# Nanobody design against a bacterial cysteine methyltransferase

Target, a bacterial cysteine methyltransferase: MSREPSRKIKDKVLNAVNQIPYGNVVTYGMVGDHVGLIARTVGWIMASLNDEEMKKVPWHRVVGAGGTIPAIKYGFRGQVQIDRLIKEGFKQKNNRVIVEDKYYLW

Starting nanobody, numbered sequentially along the chain: QVQLVESGGGLVQAGGSLRLSCVVSGSIFSTSEMGWYRQAPGKQRELVAAIFKGGDTYYVDSVKGRFTISKDNAKKTVYLQMNSLKPEDTADYFCNLGNRGGGRLNVWGQGTQVTVSS

Here is the predicted structure of the unmutated complex.
Amino acid sequence: MSREPSRKIKDKVLNAVNQIPYGNVVTYGMVGDHVGLIARTVGWIMASLNDEEMKKVPWHRVVGAGGTIPAIKYGFRGQVQIDRLIKEGFKQKNNRVIVEDKYYLW
Amino acid sequence: QVQLVESGGGLVQAGGSLRLSCVVSGSIFSTSEMGWYRQAPGKQRELVAAIFKGGDTYYVDSVKGRFTISKDNAKKTVYLQMNSLKPEDTADYFCNLGNRGGGRLNVWGQGTQVTVSS
């Protein structure tokens, strides 16, 4: 059984994420709705990004529902994500970012 | 079981340098992501520098240009070179190992104290 996402599905997710502009975010579920995947699969794909893929797309602009940062549980990526979002103008409350009207729609 | 042992902390005057080391026991070092965090008294632990499994690095703004994270796969060691130290760098420094994929780990060392006197 496949343990890695197919390149085709991964590319759909990466292409969608690459369109999110500075100062906006989407949720894992919004990406999933856009590309035809469930949120959990999008989360798995995002967690599987290598260094080159992470340079290619604004992975930090994909958040959990309500501005949560699930990556905070798994090493330093969650803190990097929060730091980058703060630099883009988001405010932090506890371990989440306050999104308000900054959701991107494709 | 994975263990992390930090060393290299100490007392140093402002403007000075220290190199911290974090030795990792275990076979997963090369596939791991490693970070240095610090915690000053009464403050929350904060990320300082990180190295992704492919070797790319990240630094918080307060240490950019002064601190360098690196790793030596043969020695299973992550380093934090700290130059131009300031009193506000005074903290307990911790290394952290994360391993994504099938087995998610979040392992911490016991820390090494850095005190920067003015």
């Amino acid at each position: 059984m496949s343990r890695e996402p197919s390149r085709k599905i991964k590319d759909k997710v990466l292409n969608a994420v690459n369109q999110i502009p500075y100062g906006n975010v989407v949720t894992y579920g919004m990406v999933g709705d856009h590309v035809g995947l469930i949120a959990r699969t999008v989360g798995w794909i995002m967690a599987s990004l290598n260094d080159e893929e992470m340079k290619k797309v604004p992975w930090h602009r994909v958040v959990g529902a309500g501005g949560t940062i699930p990556a905070i549980k798994y090493g330093f990526r969650g803190q990097v994500q929060i730091d980058r979002l703060i630099k883009e103008g988001f405010k932090q409350k506890n371990n989440r970012v306050i999104v308000e009207d900054k959701y991107y729609l494709w | 079981q994975v263990q992390l042992v930090e060393s290299g902390g100490g007392l140093v005057q402002a403007g000075g340098s220290l190199r911290l080391s974090c030795v990792v026991s275990g076979s997963i070092f090369s596939t791991s992501e490693m970070g240095w965090y610090r915690q000053a008294p009464g403050k929350q632990r904060e990320l300082v520098a990180a190295i992704f499994k492919g070797g790319d690095t990240y630094y918080v703004d307060s240490v950019k240009g002064r601190f360098t994270i690196s790793k030596d796969n043969a020695k299973k060691t992550v380093y934090l070179q700290m130059n131009s130290l300031k009193p506000e760098d005074t903290a307990d420094y911790f290394c952290n190992l994360g391993n994504r994929g099938g087995g998610r780990l979040n392992v911490w060392g016991q820390g090494t104290q850095v005190t920067v006197s003015s």

All structures and effects on binding here come from computer modelling, not from measurement.

## Mutant 1

What happens when the nanobody takes Glu33→Trp in CDR1 and Phe52→Leu in CDR2?

Prediction: A large loss, so the starting design stays. Glu33 forms a salt bridge with target Arg77, Phe52 lies against target Met54, and both touch target Phe76. The mutant cannot be placed reliably. Losing the charge pair or the aromatic ring could each be responsible.

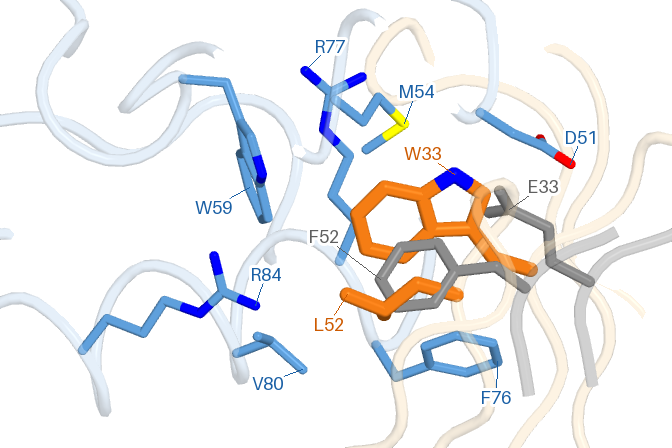
Glu33→Trp and Phe52→Leu near target Met54, Phe76 and Arg77, with old side chains gray, new ones orange and target residues blue. Here and below, any dashes link polar atoms that lie close in one sampled model; the description keeps to bonds found in a majority of the models.

## Mutant 2

How does Arg100→Tyr in CDR3 fare?

Prediction: The change is predicted to stabilize the complex, giving the best design so far. Arg100 makes no lasting contact, whereas tyrosine settles against target Ala47, Ala71, Tyr74 and Arg77. A neutral ring probably suits this partly nonpolar patch better than a flexible, positive side chain.

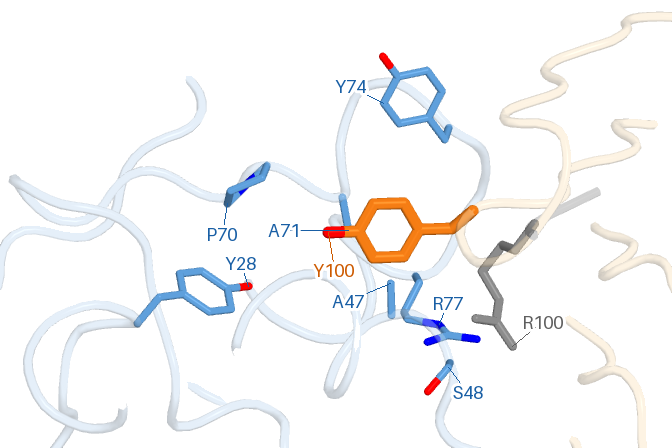
Arg100→Tyr with target Ala47, Ala71, Tyr74 and Arg77.

## Mutant 3

With Tyr100 in place, what do Asp56→Tyr in CDR2 and Gly98→Ala in CDR3 do?

Prediction: A loss, and neither is kept. Tyr56 retains the backbone hydrogen bond to target Asp51 and trades a salt bridge with target Lys55 for packing there and a hydrogen bond to target Arg84. Ala98, like glycine, only grazes the target. These contacts do not clearly explain the loss.

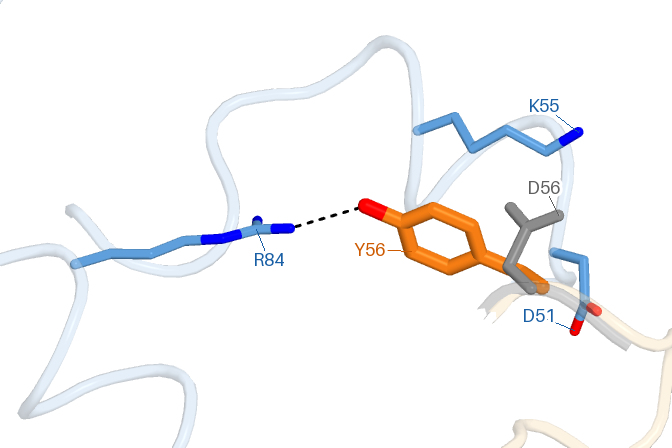
Asp56→Tyr with target Asp51, Lys55 and Arg84.

## Mutant 4

What is the effect of Gly35→Val in CDR1?

Prediction: This change is predicted to destabilize the complex greatly and is dropped. Gly35 sits at the edge of target Phe76, and with valine no dependable binding arrangement emerges. A branched side chain may fill space that the target's ring needs.

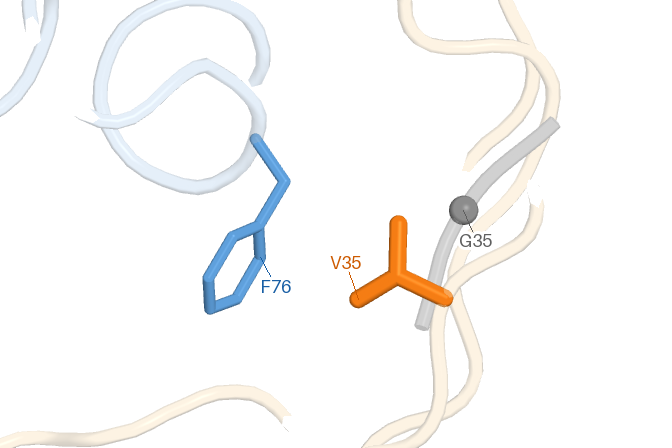
Gly35→Val beside target Phe76.

## Mutant 5

What follows from Glu33→Arg in CDR1 with Asn106→Arg in CDR3?

Prediction: The pair brings a large loss and is set aside. The nanobody's position becomes uncertain. Arg33 would put a positive charge beside target Arg77, where glutamate forms a salt bridge. Asn106, also replaced, hydrogen-bonds to the backbone of target Lys73 and touches target Tyr74, so either change could matter.

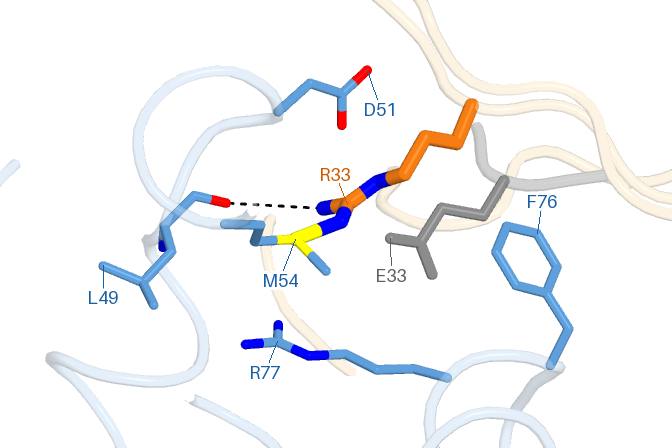
Glu33→Arg with target Phe76 and Arg77.

## Mutant 6

How do Glu33→Tyr in CDR1 and Gly101→Ile in CDR3 compare with the best design so far?

Prediction: They are predicted to destabilize the complex severely, and both are discarded. The model finds no convincing fit. Tyrosine cannot form the salt bridge to target Arg77, and replacing Gly101, which brushes target Ala47, may restrict the loop. Glu33 looks important, although it is never changed alone.

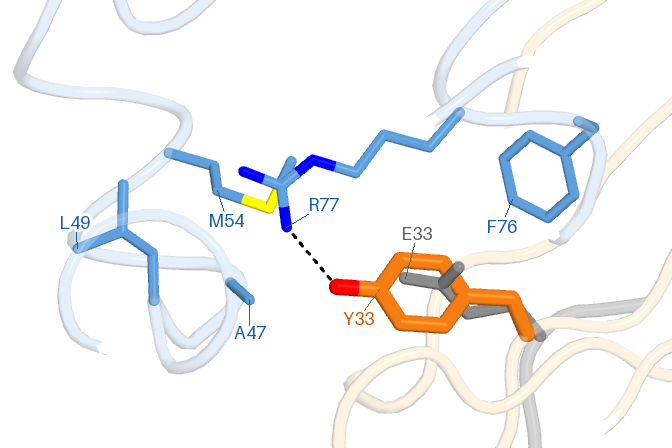
Glu33→Tyr with target Ala47, Phe76 and Arg77.

## Mutant 7

What does Lys53→Tyr in CDR2 do?

Prediction: The result is a loss, so Lys53 stays. Tyrosine removes a positive charge near target Arg77 and adds a backbone hydrogen bond to target Asp51. However, the nanobody's Tyr100 loses its packing against target Ala47, Ala71 and Tyr74, and its Glu33 ends up near the similarly charged Asp51. The disturbance to CDR3 probably outweighs the local benefit.

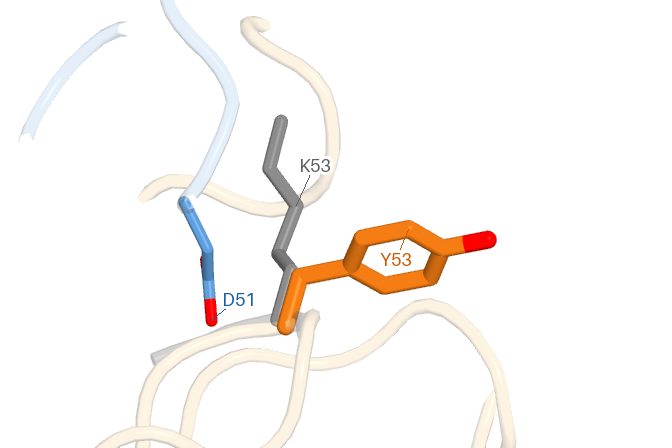
Lys53→Tyr beside target Asp51.

## Mutant 8

What happens with Tyr100→Glu and Gly101→Arg, both in CDR3?

Prediction: These changes are predicted to destabilize the complex and are not kept. Neither new residue holds on to the target, so the packing made by Tyr100 disappears. The nanobody's Asp56 also loses its backbone hydrogen bond to target Asp51, as does Asn106 to the backbone of target Lys73. Charged side chains seem a poor substitute for the ring.

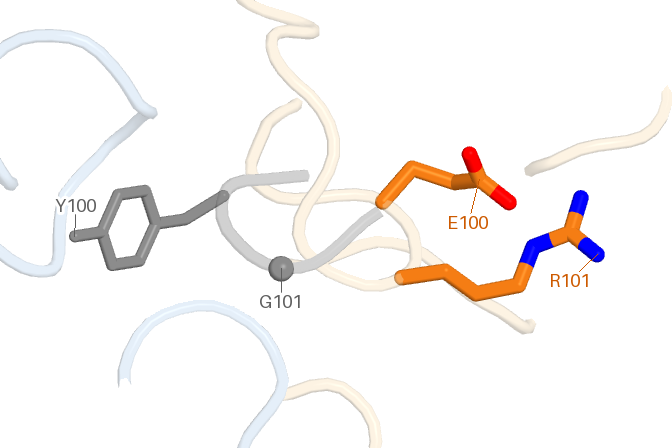
Tyr100→Glu and Gly101→Arg, with the old binder laid onto the new pose and no target residue close enough to draw.

## Mutant 9

How does the nanobody respond to Tyr58→Arg in CDR2 and Tyr100→Asn in CDR3?

Prediction: A large loss, with both changes rejected. Tyr58 rests against target Val80 and hydrogen-bonds to target Asp83, while Tyr100 covers the patch around target Tyr74. The mutant has no trustworthy placement, plausibly because aromatic packing is removed on both sides of the interface.

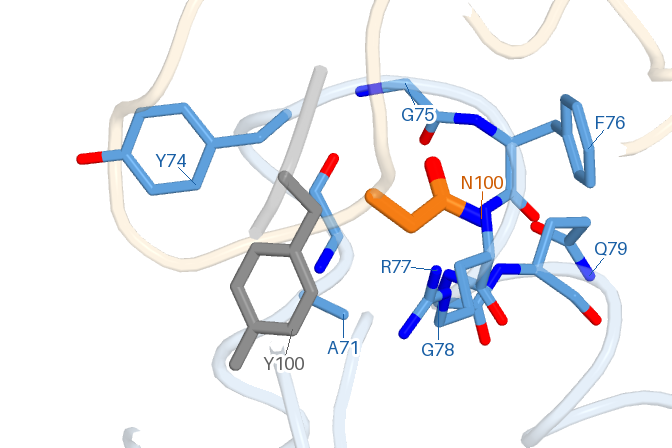
Tyr100→Asn, laid onto the earlier design's pose, with target Ala71, Tyr74 and Arg77.

## Mutant 10

What comes of Ile51→Met and Phe52→Trp in CDR2?

Prediction: Essentially no change, so the best design so far stands. Met51, like isoleucine, hardly reaches target Phe76. Trp52 keeps the contacts with target Met54 and Phe76 and extends to target Asp51, Trp59 and Val80. A larger ring appears to fit, but more contact need not mean a predicted gain.

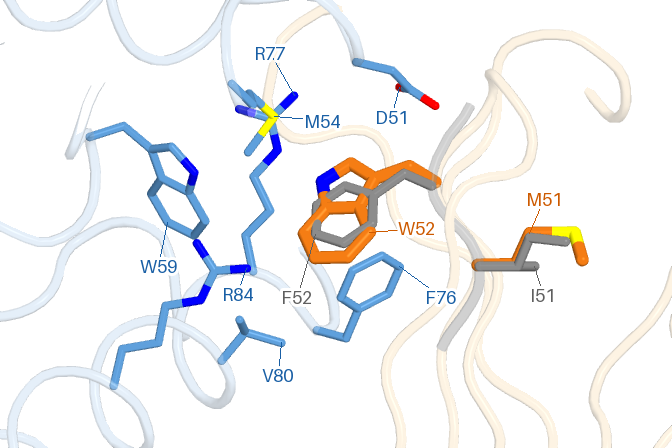
Ile51→Met and Phe52→Trp with target Met54, Trp59, Phe76 and Val80.

## Mutant 11

What about Phe52→Glu in CDR2 with Asn106→Val in CDR3?

Prediction: Together they are predicted to destabilize the complex greatly, and neither is retained. The binding arrangement becomes unreliable. Glu52 would put a charge against nonpolar target Met54 and Phe76, and valine's side chain cannot hydrogen-bond to the backbone of target Lys73. Their separate effects are unknown.

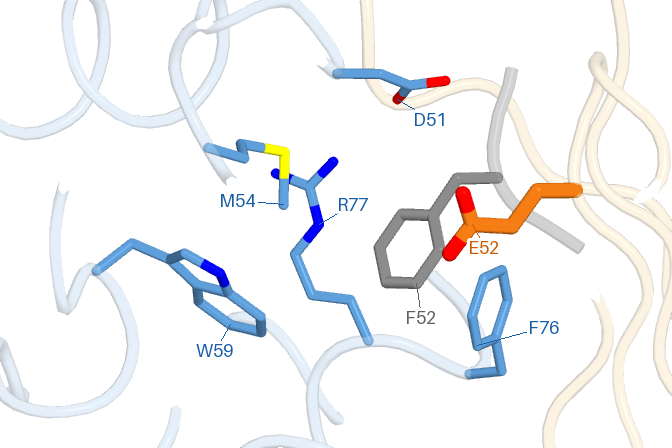
Phe52→Glu with target Asp51, Met54 and Phe76.

## Mutant 12

How do Met34→Ile in CDR1 and Asp56→Ser in CDR2 fare?

Prediction: A gain, and both are carried forward. Ser56 gives up the salt bridge with target Lys55, but replaces a likely repulsion from target Asp51 with another hydrogen bond to it. Tyrosine in mutant 3 also removed the charge, so small size may matter too. Ile34 remains marginal to target Phe76, though it may share the credit.

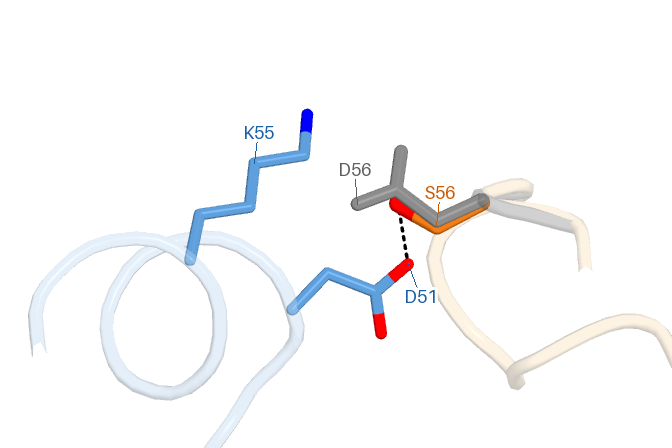
Asp56→Ser with target Asp51 and Lys55.

## Mutant 13

With Ile34 and Ser56 added, what do Gly54→Gln in CDR2 and Gly98→Ser in CDR3 do?

Prediction: The complex is predicted to be about as stable as before, and both glycines stay. Gln54 keeps its backbone hydrogen bond to target Asp51, leans against that residue and adds a bond to its backbone. Ser98 only skims target Tyr74, Gly75 and Phe76. The added contacts bring no evident net benefit.

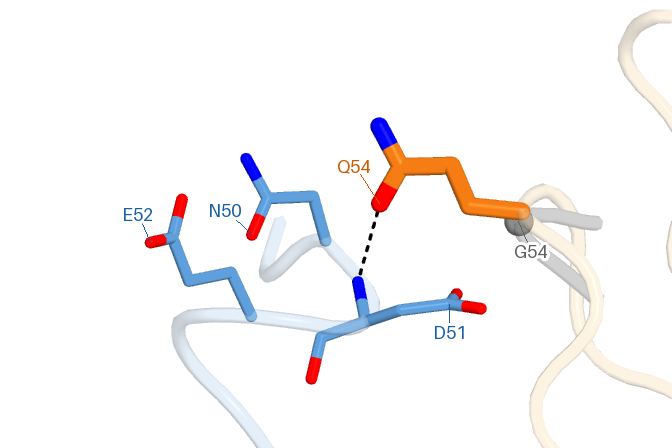
Gly54→Gln with target Asn50, Asp51 and Glu52.

## Mutant 14

What is the effect of Gly54→Lys in CDR2?

Prediction: This change is predicted to stabilize the complex and joins the best design so far. Lys54 preserves the backbone hydrogen bond to target Asp51 and lies along target Asn50, Asp51 and Glu52. The nanobody's Phe52 now reaches Asp51, and its Ser56 hydrogen-bonds to target Lys55. A positive charge may suit this acidic stretch better than neutral glutamine, although no salt bridge appears.

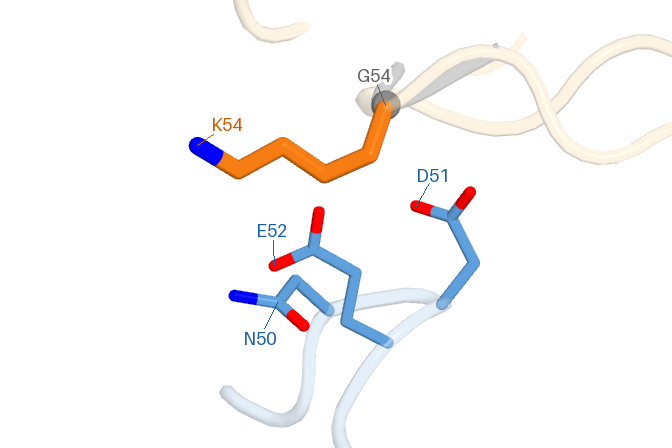
Gly54→Lys with target Asn50, Asp51 and Glu52.

## Mutant 15

What follows from Gly55→Ser and Tyr58→Ile in CDR2?

Prediction: The outcome is a large loss, and both are dropped. Ser55 loses glycine's backbone hydrogen bond to target Asp51. Ile58 still touches target Val80 but no longer engages target Asp83, and the nanobody's framework Leu47 parts from target Gln79. A new salt bridge from Lys54 to target Glu52 evidently does not compensate.

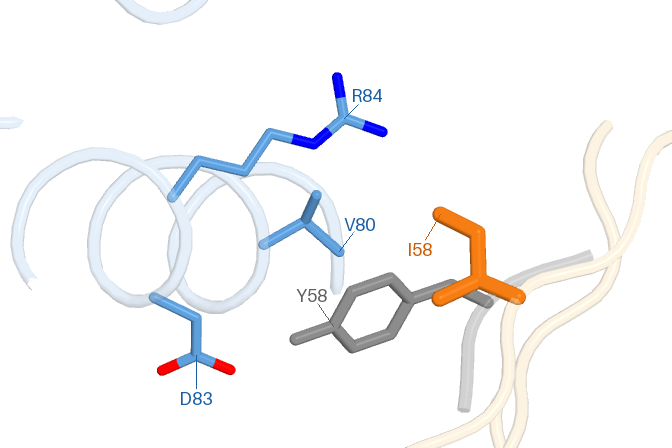
Tyr58→Ile with target Val80 and Asp83.

## Mutant 16

What happens with Tyr58→Trp in CDR2 and Arg104→Phe in CDR3?

Prediction: The pair yields a gain and is kept. Trp58 maintains the packing against target Val80 and Asp83 and the hydrogen bond to Asp83. Phe104, like arginine, lies against target Tyr74. Since their partners are unchanged, the contacts do not explain the gain, though a broader ring at 58 or aromatic contact at 104 could contribute.

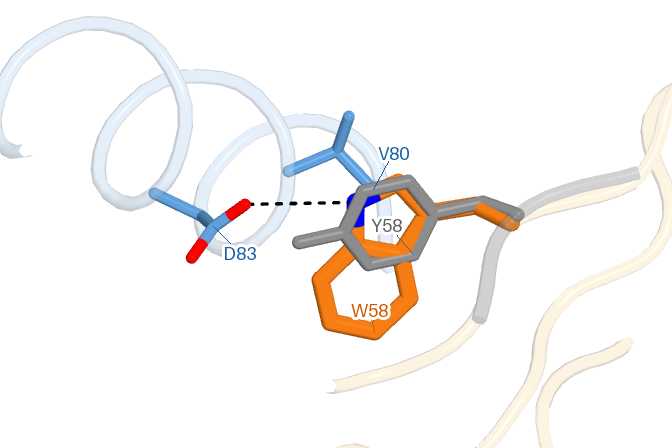
Tyr58→Trp with target Val80 and Asp83.

## The final design

Mutant 16 is the best overall, a large predicted gain over the start, with a confidently modelled interface. It carries Met34→Ile, Gly54→Lys, Asp56→Ser, Tyr58→Trp, Arg100→Tyr and Arg104→Phe.

Final sequence: QVQLVESGGGLVQAGGSLRLSCVVSGSIFSTSEIGWYRQAPGKQRELVAAIFKKGSTWYVDSVKGRFTISKDNAKKTVYLQMNSLKPEDTADYFCNLGNYGGGFLNVWGQGTQVTVSS

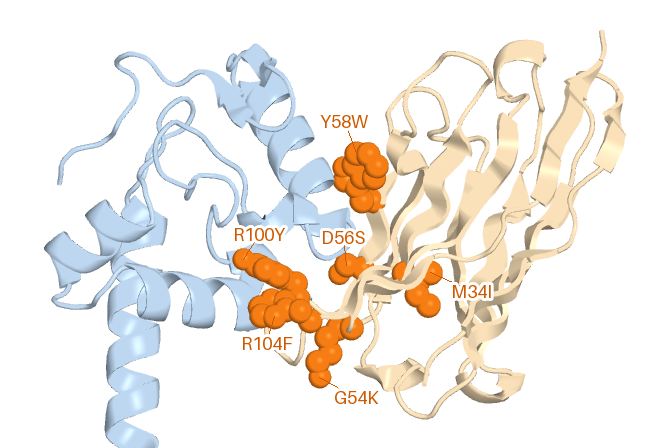
The whole final complex, with the target pale blue, the nanobody pale orange and the changed side chains as orange spheres.

## What the predictions favor

The predictions favor enclosing target Phe76 with the nanobody's Tyr37, Leu47, Ala50 and an aromatic residue at 52, while Gly35 leaves room and Glu33 pairs with target Arg77. Toward target Asp51 and its neighbors, they favor Lys54, Gly55 and a small, neutral hydrogen-bonding residue such as Ser56.

Position 58 appears to need a ring that can cover target Val80 and donate a hydrogen bond to target Asp83. In CDR3, Tyr100 and Phe104 meet target Tyr74, and Asn106 bonds to the backbone of target Lys73.

Avoid valine at 35, tyrosine at 53 and giving up the ring at 100. Replacing Glu33, Gly55, Gly101 or Asn106, or removing the rings at 52 and 58, also accompanies predicted losses, but these changes are tried only in pairs, so their individual costs remain uncertain.